How do you grip a helix that mixes greasy side chains with charges of both signs, while also satisfying the backbone of a neighbouring strand? That is the problem posed by this site on a bacterial protein of the GYD domain superfamily, and the binder facing it is a nanobody. Every structure and binding outcome here is a computer prediction, with nothing measured in the lab.

The target: MPTYVMLSKLTEAGRKTVKKKPARTKEVNKEIEAMGGKVLAQYAVLGPYDYISVVEARDNETIARISMELGSRGTVEIMTLAAVSL

The starting nanobody: ELQLVESGGGLVQAGGSLTVSCAASGFTFSSAYLGWSRQAPGKERELVAMIGPGGRTYYADTVEGRFTISRDNAKNTLYLQMNSLKPEDTAMYYCVAVVWYQDGYLLYARNYWGQGTQVTVSG

Backbone model:
């Protein structure tokens, strides 16, 4: 299955959500898996993005739907990279 | 410049129908993944429908059987036909696009959102 890297940047609303609900990241991972994404790895990072998620998904359509679902909530902005294994 | 402009919102009676539209420019429309999200007062935004470049559709359970997403690639326009409307369908409806880009060997996607069109369903 193809691998993708999802780079997520918290919005102001997202920062408030993380403060109120520290377990929200685990909820998001469960949602990704319910939509057909397998979370291989995830990191909170320092820099221009806040999270990096390595996700397997069937195709570009599946990862696009995942990114639309997550981004629709207004808590993150997502950039998705297509990846190849080395 | 990339633009997504929604239109067609308004006031409609419960049980009625309404079509909202999204005019798109500034990207290759026929290859984009397109969708509609909504935000009701006091609620999180939710994705209600998506349509891929190949025409494959997805619907949220709350709207399946009542809403139909479609795209007209000749007019660069996305549609949502909403039937059997309920007061709980009252929301701001947003057009969303996931657009893939290639920069050398880097293949990546960004999400873009319109400004929204208000749909109000009175009971």
């Amino acid at each position: 299955m193809p691998t993708y890297v999802m780079l997520s940047k918290l919005t102001e609303a997202g920062r408030k959500t993380v403060k109120k609900k520290p377990a929200r990241t685990k909820e998001v991972n469960k949602e990704i898996e319910a939509m057909g994404g397998k979370v291989l790895a995830q990191y909170a990072v320092l820099g221009p993005y806040d999270y990096i998620s390595v996700v397997e998904a069937r195709d570009n359509e599946t990862i696009a739907r995942i990114s639309m679902e997550l981004g629709s909530r207004g808590t993150v902005e997502i950039m998705t990279l297509a990846a190849v294994s080395l | 410049e990339l633009q997504l402009v929604e239109s067609g919102g308004g006031l409609v009676q419960a049980g009625g129908s309404l079509t909202v539209s999204c005019a798109a420019s500034g990207f290759t429309f026929s290859s984009a993944y397109l969708g509609w999200s909504r935000q009701a007062p006091g609620k999180e935004r939710e994705l209600v429908a998506m349509i891929g470049p190949g025409g494959r559709t997805y619907y949220a359970d709350t709207v399946e059987g009542r809403f139909t997403i479609s795209r007209d690639n000749a007019k660069n326009t996305l549609y949502l036909q909403m039937n059997s409307l309920k007061p709980e369908d009252t929301a701001m409806y947003y057009c969303v696009a996931v657009v893939w880009y290639q920069d050398g060997y880097l293949l990546y996607a960004r999400n873009y959102w319109g400004q929204g069109t208000q749909v109000t369903v009175s009971g």

Residues are numbered sequentially along each chain, not by an antibody scheme. In the starting model, the binder's framework and its three loops, CDR1 to CDR3, cover the target helix from Asn60 to Ser72. CDR3 also runs alongside the target strand carrying Thr80 and Ala82. Each variant is built on the best design so far and compared with it.

What does Ala109→Lys mean for binding, given that this CDR3 alanine makes a backbone hydrogen bond to the target's Thr80? Predicted binding is greatly reduced. No reliable bound structure emerges, possibly because lysine is too long to fit where the backbones meet.

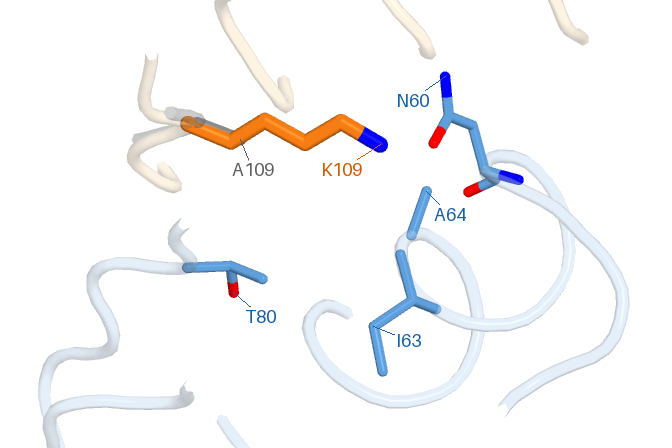
Ala109→Lys, with the old side chain in gray, the new one in orange, and target residues Asn60, Ile63, Ala64 and Thr80 in blue. Here and below, any dashes link polar atoms that lie close in one sampled model; a bond that most other predictions lack is treated as absent in the text.

In CDR1, Tyr33 rests against the target's Asn60, Glu61 and Ala64. Does Tyr33→Glu loosen the binder's hold? No, the predicted hold becomes firmer, and the mutation is kept. Glutamate still touches Glu61 and Ala64, while the binder's Arg110 gains contact with target Met79. Placing two acids close together would normally cost something, so shedding the bulky ring may outweigh the repulsion.

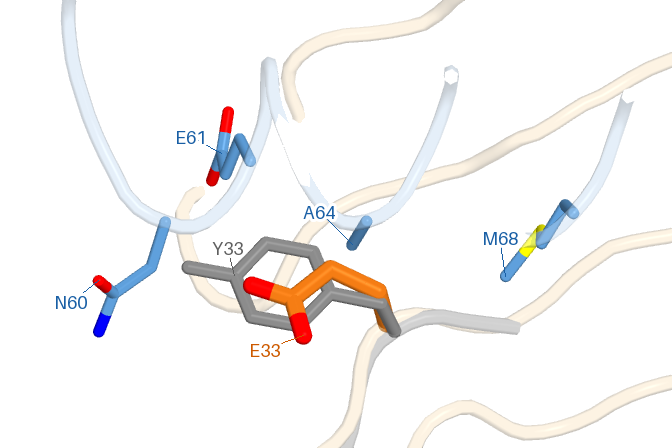
Tyr33→Glu beside target Asn60, Glu61, Ala64 and Met68.

Tyr105 in CDR3 has no lasting contact with the target. Does Tyr105→Arg help or hurt? Neither, in the prediction, so tyrosine stays. The arginine only grazes target Val84, probably too lightly to matter.

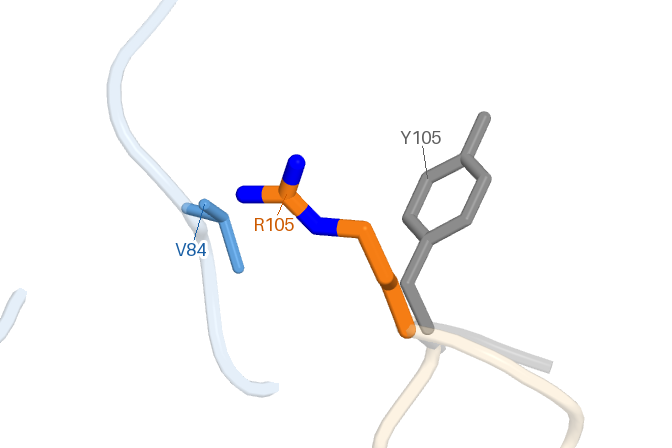
Tyr105→Arg near target Val84.

Arg56 in CDR2 forms salt bridges with the target's Asp59 and Glu61, though it also lies near the target's positive Arg58. Does Arg56→Tyr make a better binder? No, it is predicted to make a worse one. The ring lies against Glu61 and binder Arg45 reaches target Arg73, but this packing apparently cannot replace the charge pairing.

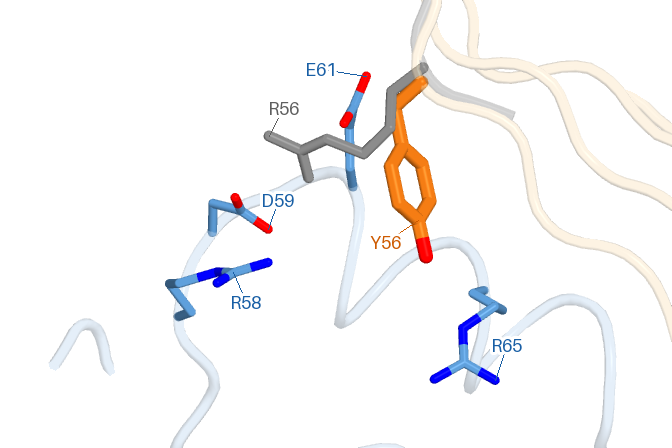
Arg56→Tyr with target Arg58, Asp59, Glu61 and Arg65.

The binder's Gly35 just brushes target Met68, while its Met50 lies across target Glu61, Arg65 and Met68. What follows from Gly35→Val + Met50→Trp? Computed binding drops sharply, and the complex has no dependable arrangement. Both mutations add bulk near Met68, so crowding is plausible, though either could be responsible.

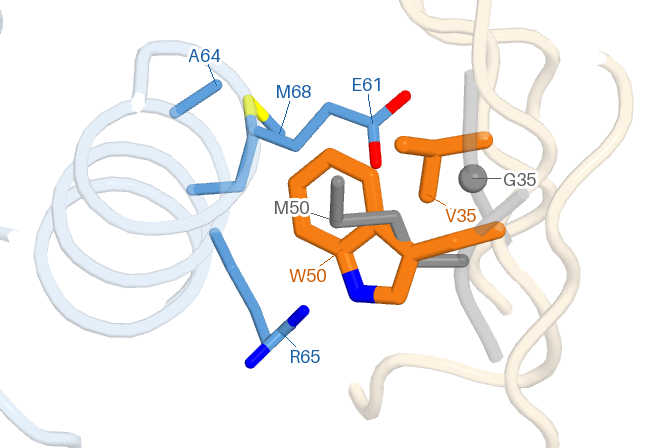
Gly35→Val + Met50→Trp facing target Glu61, Ala64, Arg65 and Met68.

Arg56→Thr + Tyr108→Leu changes both the salt-bridging arginine and a CDR3 residue that sits on the target's Met79 and Leu81. Does the grip weaken? Yes, the modelled grip is reduced. Leucine keeps both partners and binder Leu106 also meets Leu81, but threonine hardly reaches target Glu61. The lost salt bridges are a reasonable suspect, although the mutations are not tested separately.

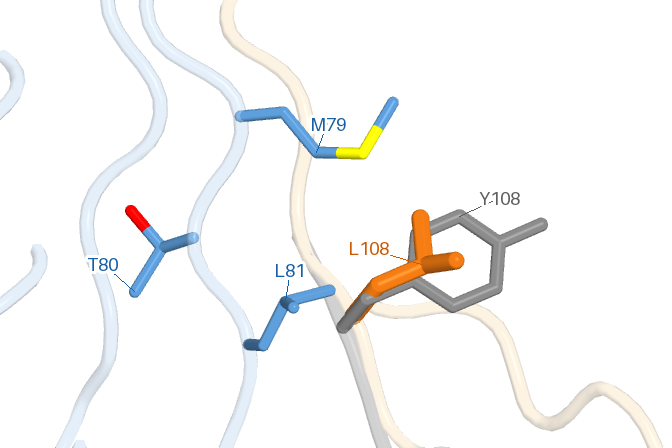
Tyr108→Leu beside target Met79, Thr80 and Leu81.

The binder's Glu33 touches target Glu61 and Ala64, whereas Asp103 in CDR3 has no regular partner. Is Glu33→Tyr + Asp103→Ser a help or a hindrance? A hindrance to predicted binding. Tyrosine regains target Asn60, and serine makes no stable contact. The result fits the earlier preference for glutamate at position 33, though serine may contribute.

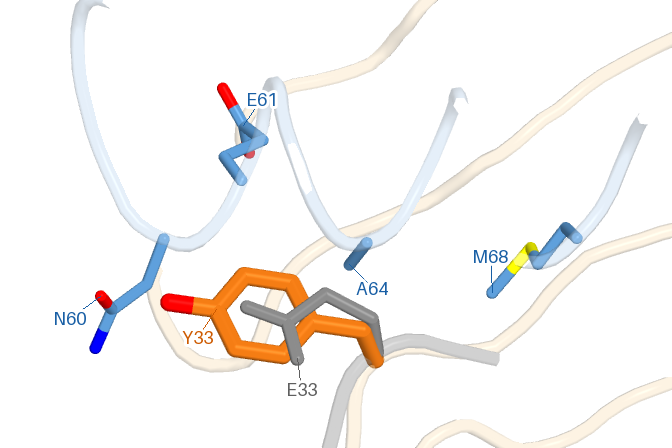
Glu33→Tyr with target Asn60, Glu61, Ala64 and Met68.

Gly52 in CDR2 scarcely meets target Glu61. Does Gly52→Leu improve the binder? No, the model makes it worse. Leucine settles against Glu61 and the framework gains contacts with target Ser72 and Arg73, but binder Glu33 and Met50 both lose touch with Glu61. The added side chain seems to displace its neighbours.

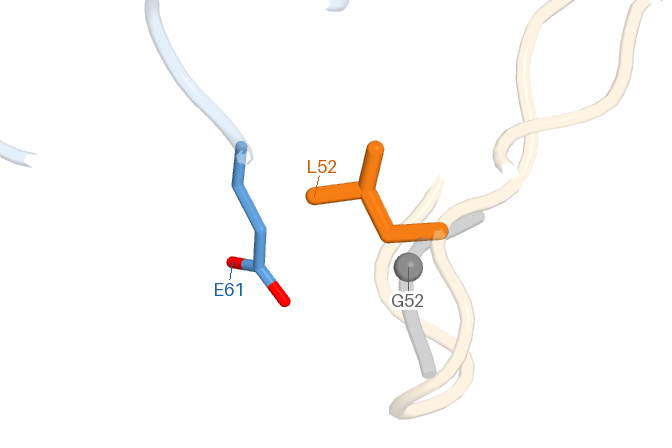
Gly52→Leu next to target Glu61.

What is the consequence of Arg56→Pro, at the binder position that pairs with target Asp59 and Glu61? Binding is expected to be reduced. Proline touches Glu61 but has no charge to offer, which probably explains the loss, as with tyrosine here. It may also constrain the loop.

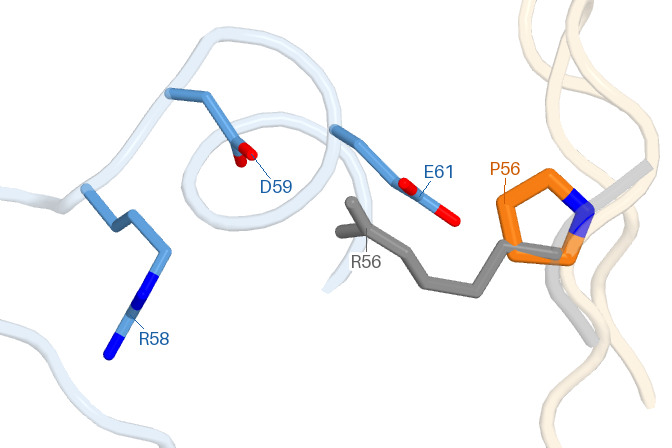
Arg56→Pro near target Arg58, Asp59 and Glu61.

Glu33→Phe + Ala109→Ser alters the binder's glutamate beside target Glu61 and Ala64, and its alanine bonded to target Thr80. Does the hold suffer? Yes, the computed hold is weaker. Serine preserves the backbone bond and phenylalanine adds target Asn60, but binder Met50 loses Glu61. A ring at position 33 may disturb nearby packing, although this pair cannot settle the blame.

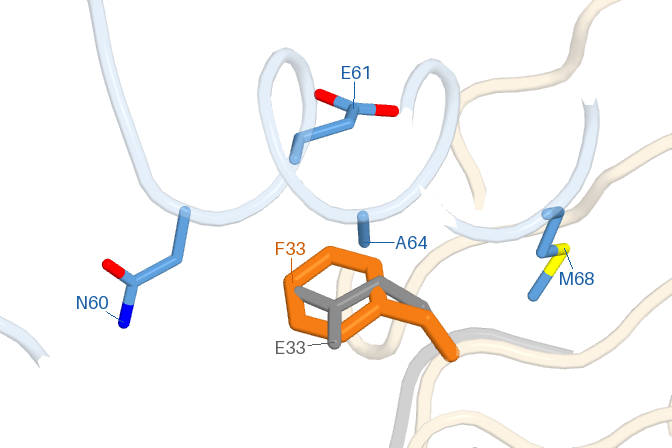
Glu33→Phe among target Asn60, Glu61, Ala64 and Met68.

In CDR3, Asn111 hydrogen-bonds to both the side chain and the backbone of target Ser67, while Tyr105 remains unengaged. Does Tyr105→Arg + Asn111→Met help or hurt? It helps predicted binding, and both mutations are carried forward. Methionine trades those hydrogen bonds for packing against target Ser67 and Met68. In the framework, Ser37 gains a hydrogen bond to target Ser72, and Glu44 meets target Arg73. Arg105 finds no consistent partner and made little difference alone, so the likelier cause is a flexible, nonpolar methionine fitting against the helix.

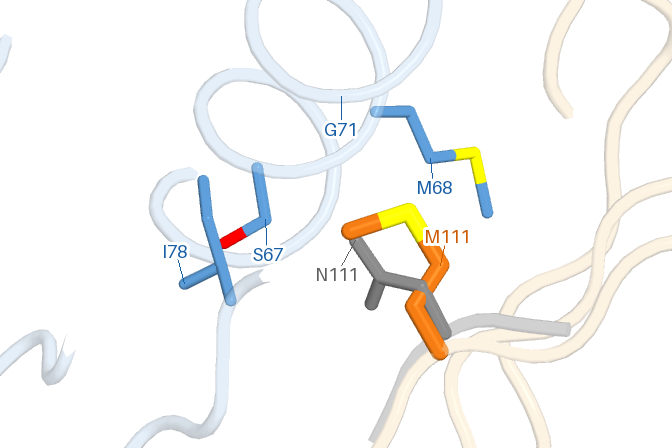
Asn111→Met with target Ser67, Met68, Gly71 and Ile78.

The binder's Trp100 nestles against target Tyr4, Asn60 and Ile63, and its Leu107 meets target Ala82 through packing and a backbone hydrogen bond. Is the binder better with Trp100→Val + Leu107→Val? No, it is predicted to be far worse, and the model cannot place it with confidence. Valine probably cannot fill the space that tryptophan covers, but the change at 107 could matter too.

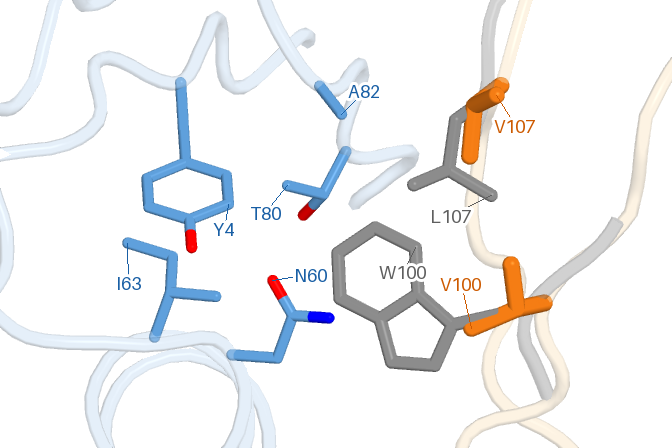
Trp100→Val + Leu107→Val with target Tyr4, Asn60, Ile63, Thr80 and Ala82.

How does binding respond to Leu107→Glu, at that same CDR3 position against target Ala82? Predicted binding is enhanced, making this the best design so far. Glutamate gives up the packing on Ala82, keeps the backbone bond, and adds a hydrogen bond to target Asn60. An asparagine amide is a natural donor for a carboxylate, which plausibly explains the gain.

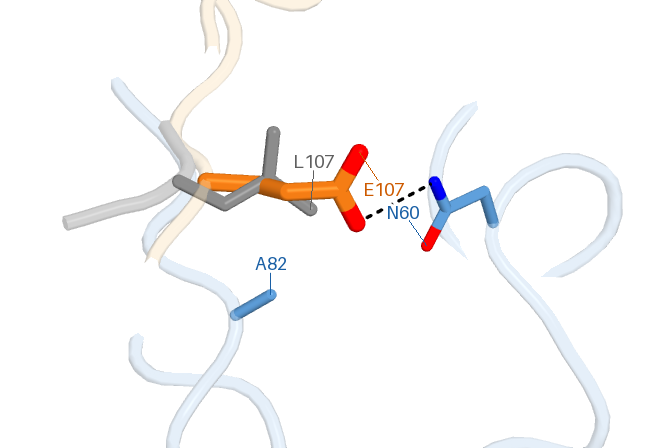
Leu107→Glu with target Asn60 and Ala82.

The binder's Glu33 still lies against target Glu61 and Ala64, and its Ala109 still bonds to target Thr80. Does Glu33→Tyr + Ala109→Ser reduce the hold? Yes, in the model it does. The backbone bond survives, tyrosine reaches target Asn60, and binder Trp100 picks up Thr80. However, binder Met50 loses Glu61 and Ala64, and framework Arg45 loses its hydrogen bond to the backbone of target Ser72. Together, the mutations may shift how the nanobody sits.

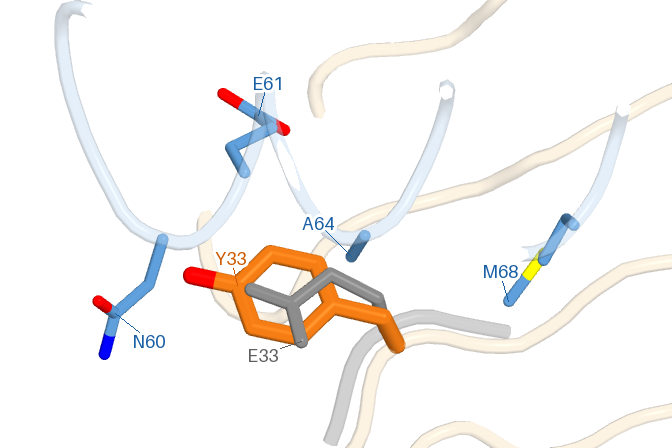
Glu33→Tyr against target Asn60, Glu61, Ala64 and Met68.

Does Glu33→Phe alone, facing the same target Glu61 and Ala64, help or hurt? It hurts predicted binding badly. The ring adds target Asn60, and binder Trp100 gains target Thr80 and Ala82. Meanwhile, binder Met50, Arg45 and Glu44 lose their respective links to target Glu61, the Ser72 backbone and Arg73. With no second mutation involved, this suggests that a ring at one end of the helix can unsettle contacts at the other.

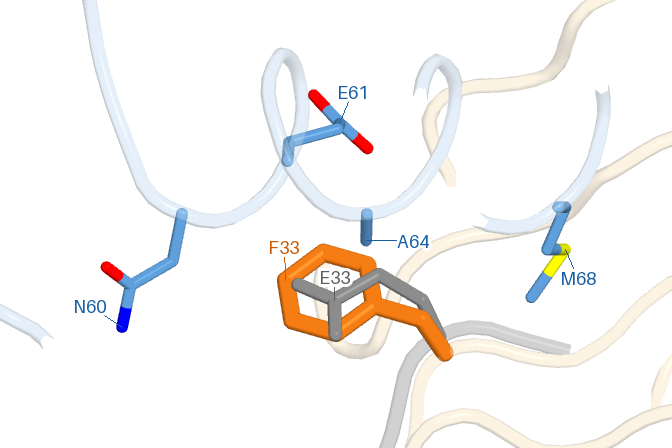
Glu33→Phe beside target Asn60, Glu61, Ala64 and Met68.

Trp100→Asn + Ala109→Asn replaces the CDR3 ring lying on target Tyr4, Asn60 and Ile63, along with the alanine paired with target Thr80. Does that make a better binder? No, a much worse one by prediction. Asn109 keeps the backbone bond, but Asn100 merely skims Asn60. Binder Glu44 and Arg45 lose their links to target Arg73 and the Ser72 backbone, though contacts are gained at target Asp59 and Ala82. Losing tryptophan's broad surface is a likely cost, but its share is not isolated.

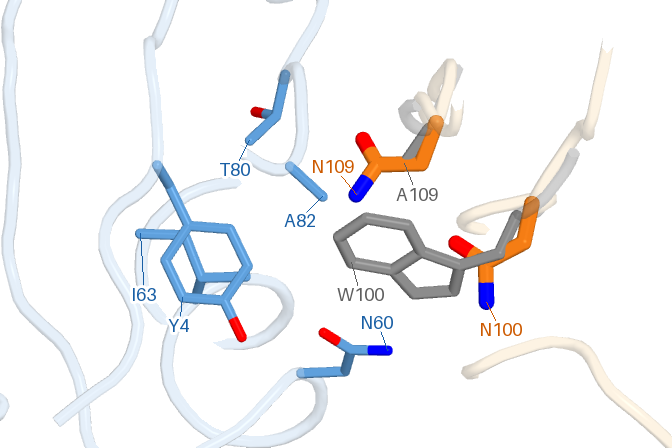
Trp100→Asn + Ala109→Asn with target Tyr4, Asn60, Ile63, Thr80 and Ala82.

Leu34 in CDR1 is only just in contact with target Met68, and Leu106 in CDR3 leans on target Val84. What does Leu34→Phe + Leu106→Tyr do to binding? It lowers it, according to the prediction. Both rings keep the old contacts, while binder Glu44 loses target Arg73. These small changes offer no clear explanation.

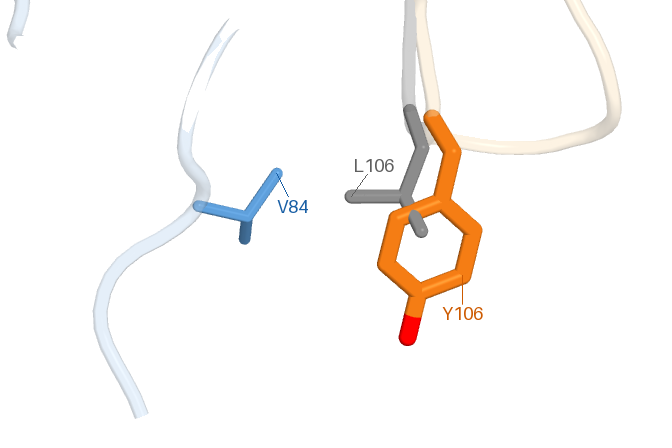
Leu106→Tyr next to target Val84.

Met50 in CDR2 stretches across target Glu61, Ala64, Arg65 and Met68. Does Met50→Ile weaken the hold? Yes, the predicted hold is reduced. Isoleucine retains only Arg65 and Met68. Binder Tyr58 also loses its hydrogen bond to target Glu69, and binder Glu44 parts from target Arg73. The shorter, branched side chain seems to lack methionine's reach.

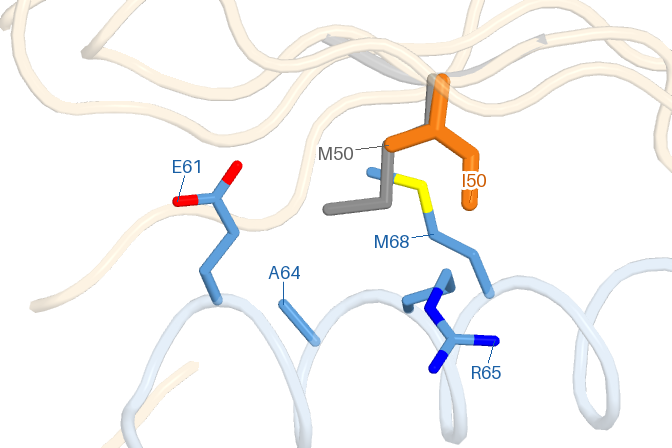
Met50→Ile facing target Glu61, Ala64, Arg65 and Met68.

The best design overall carries Tyr33→Glu + Tyr105→Arg + Leu107→Glu + Asn111→Met. It is predicted to bind far better than the starting nanobody, and its interface is modelled with confidence.

Its sequence: ELQLVESGGGLVQAGGSLTVSCAASGFTFSSAELGWSRQAPGKERELVAMIGPGGRTYYADTVEGRFTISRDNAKNTLYLQMNSLKPEDTAMYYCVAVVWYQDGRLEYARMYWGQGTQVTVSG

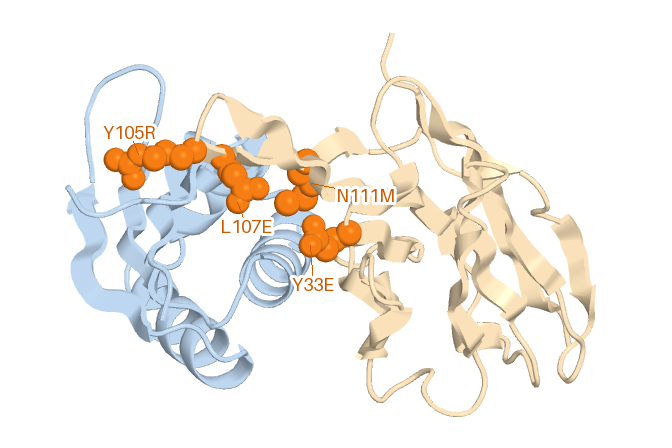
The whole final complex, with the target in pale blue, the binder in pale orange, and side chains that differ from the start as orange spheres.

So what does this target want from a binder? Along the middle of its helix, around Ala64 and Met68, the predictions favor flexible nonpolar side chains: the binder's Met50 and probably Met111, with Leu47, Val96 and Val98 packed alongside. At the helix's acidic start, they favor a positive arginine at binder position 56, glutamate over an aromatic ring at 33, and a glutamate at 107 that can accept a hydrogen bond from target Asn60. The favored designs also pair the backbone of binder residues 107 and 109 with the target strand, and keep the large Trp100 against target Tyr4 and Ile63, although that tryptophan is only ever changed alongside another residue.

The binder changes to avoid, on these predictions, are a ring at 33, an uncharged residue at 56, lysine in place of the small Ala109, leucine at 52, isoleucine at 50, and added bulk at 35 and 50 together. A new contact seems worth having when it leaves the rest of the nanobody seated along the helix.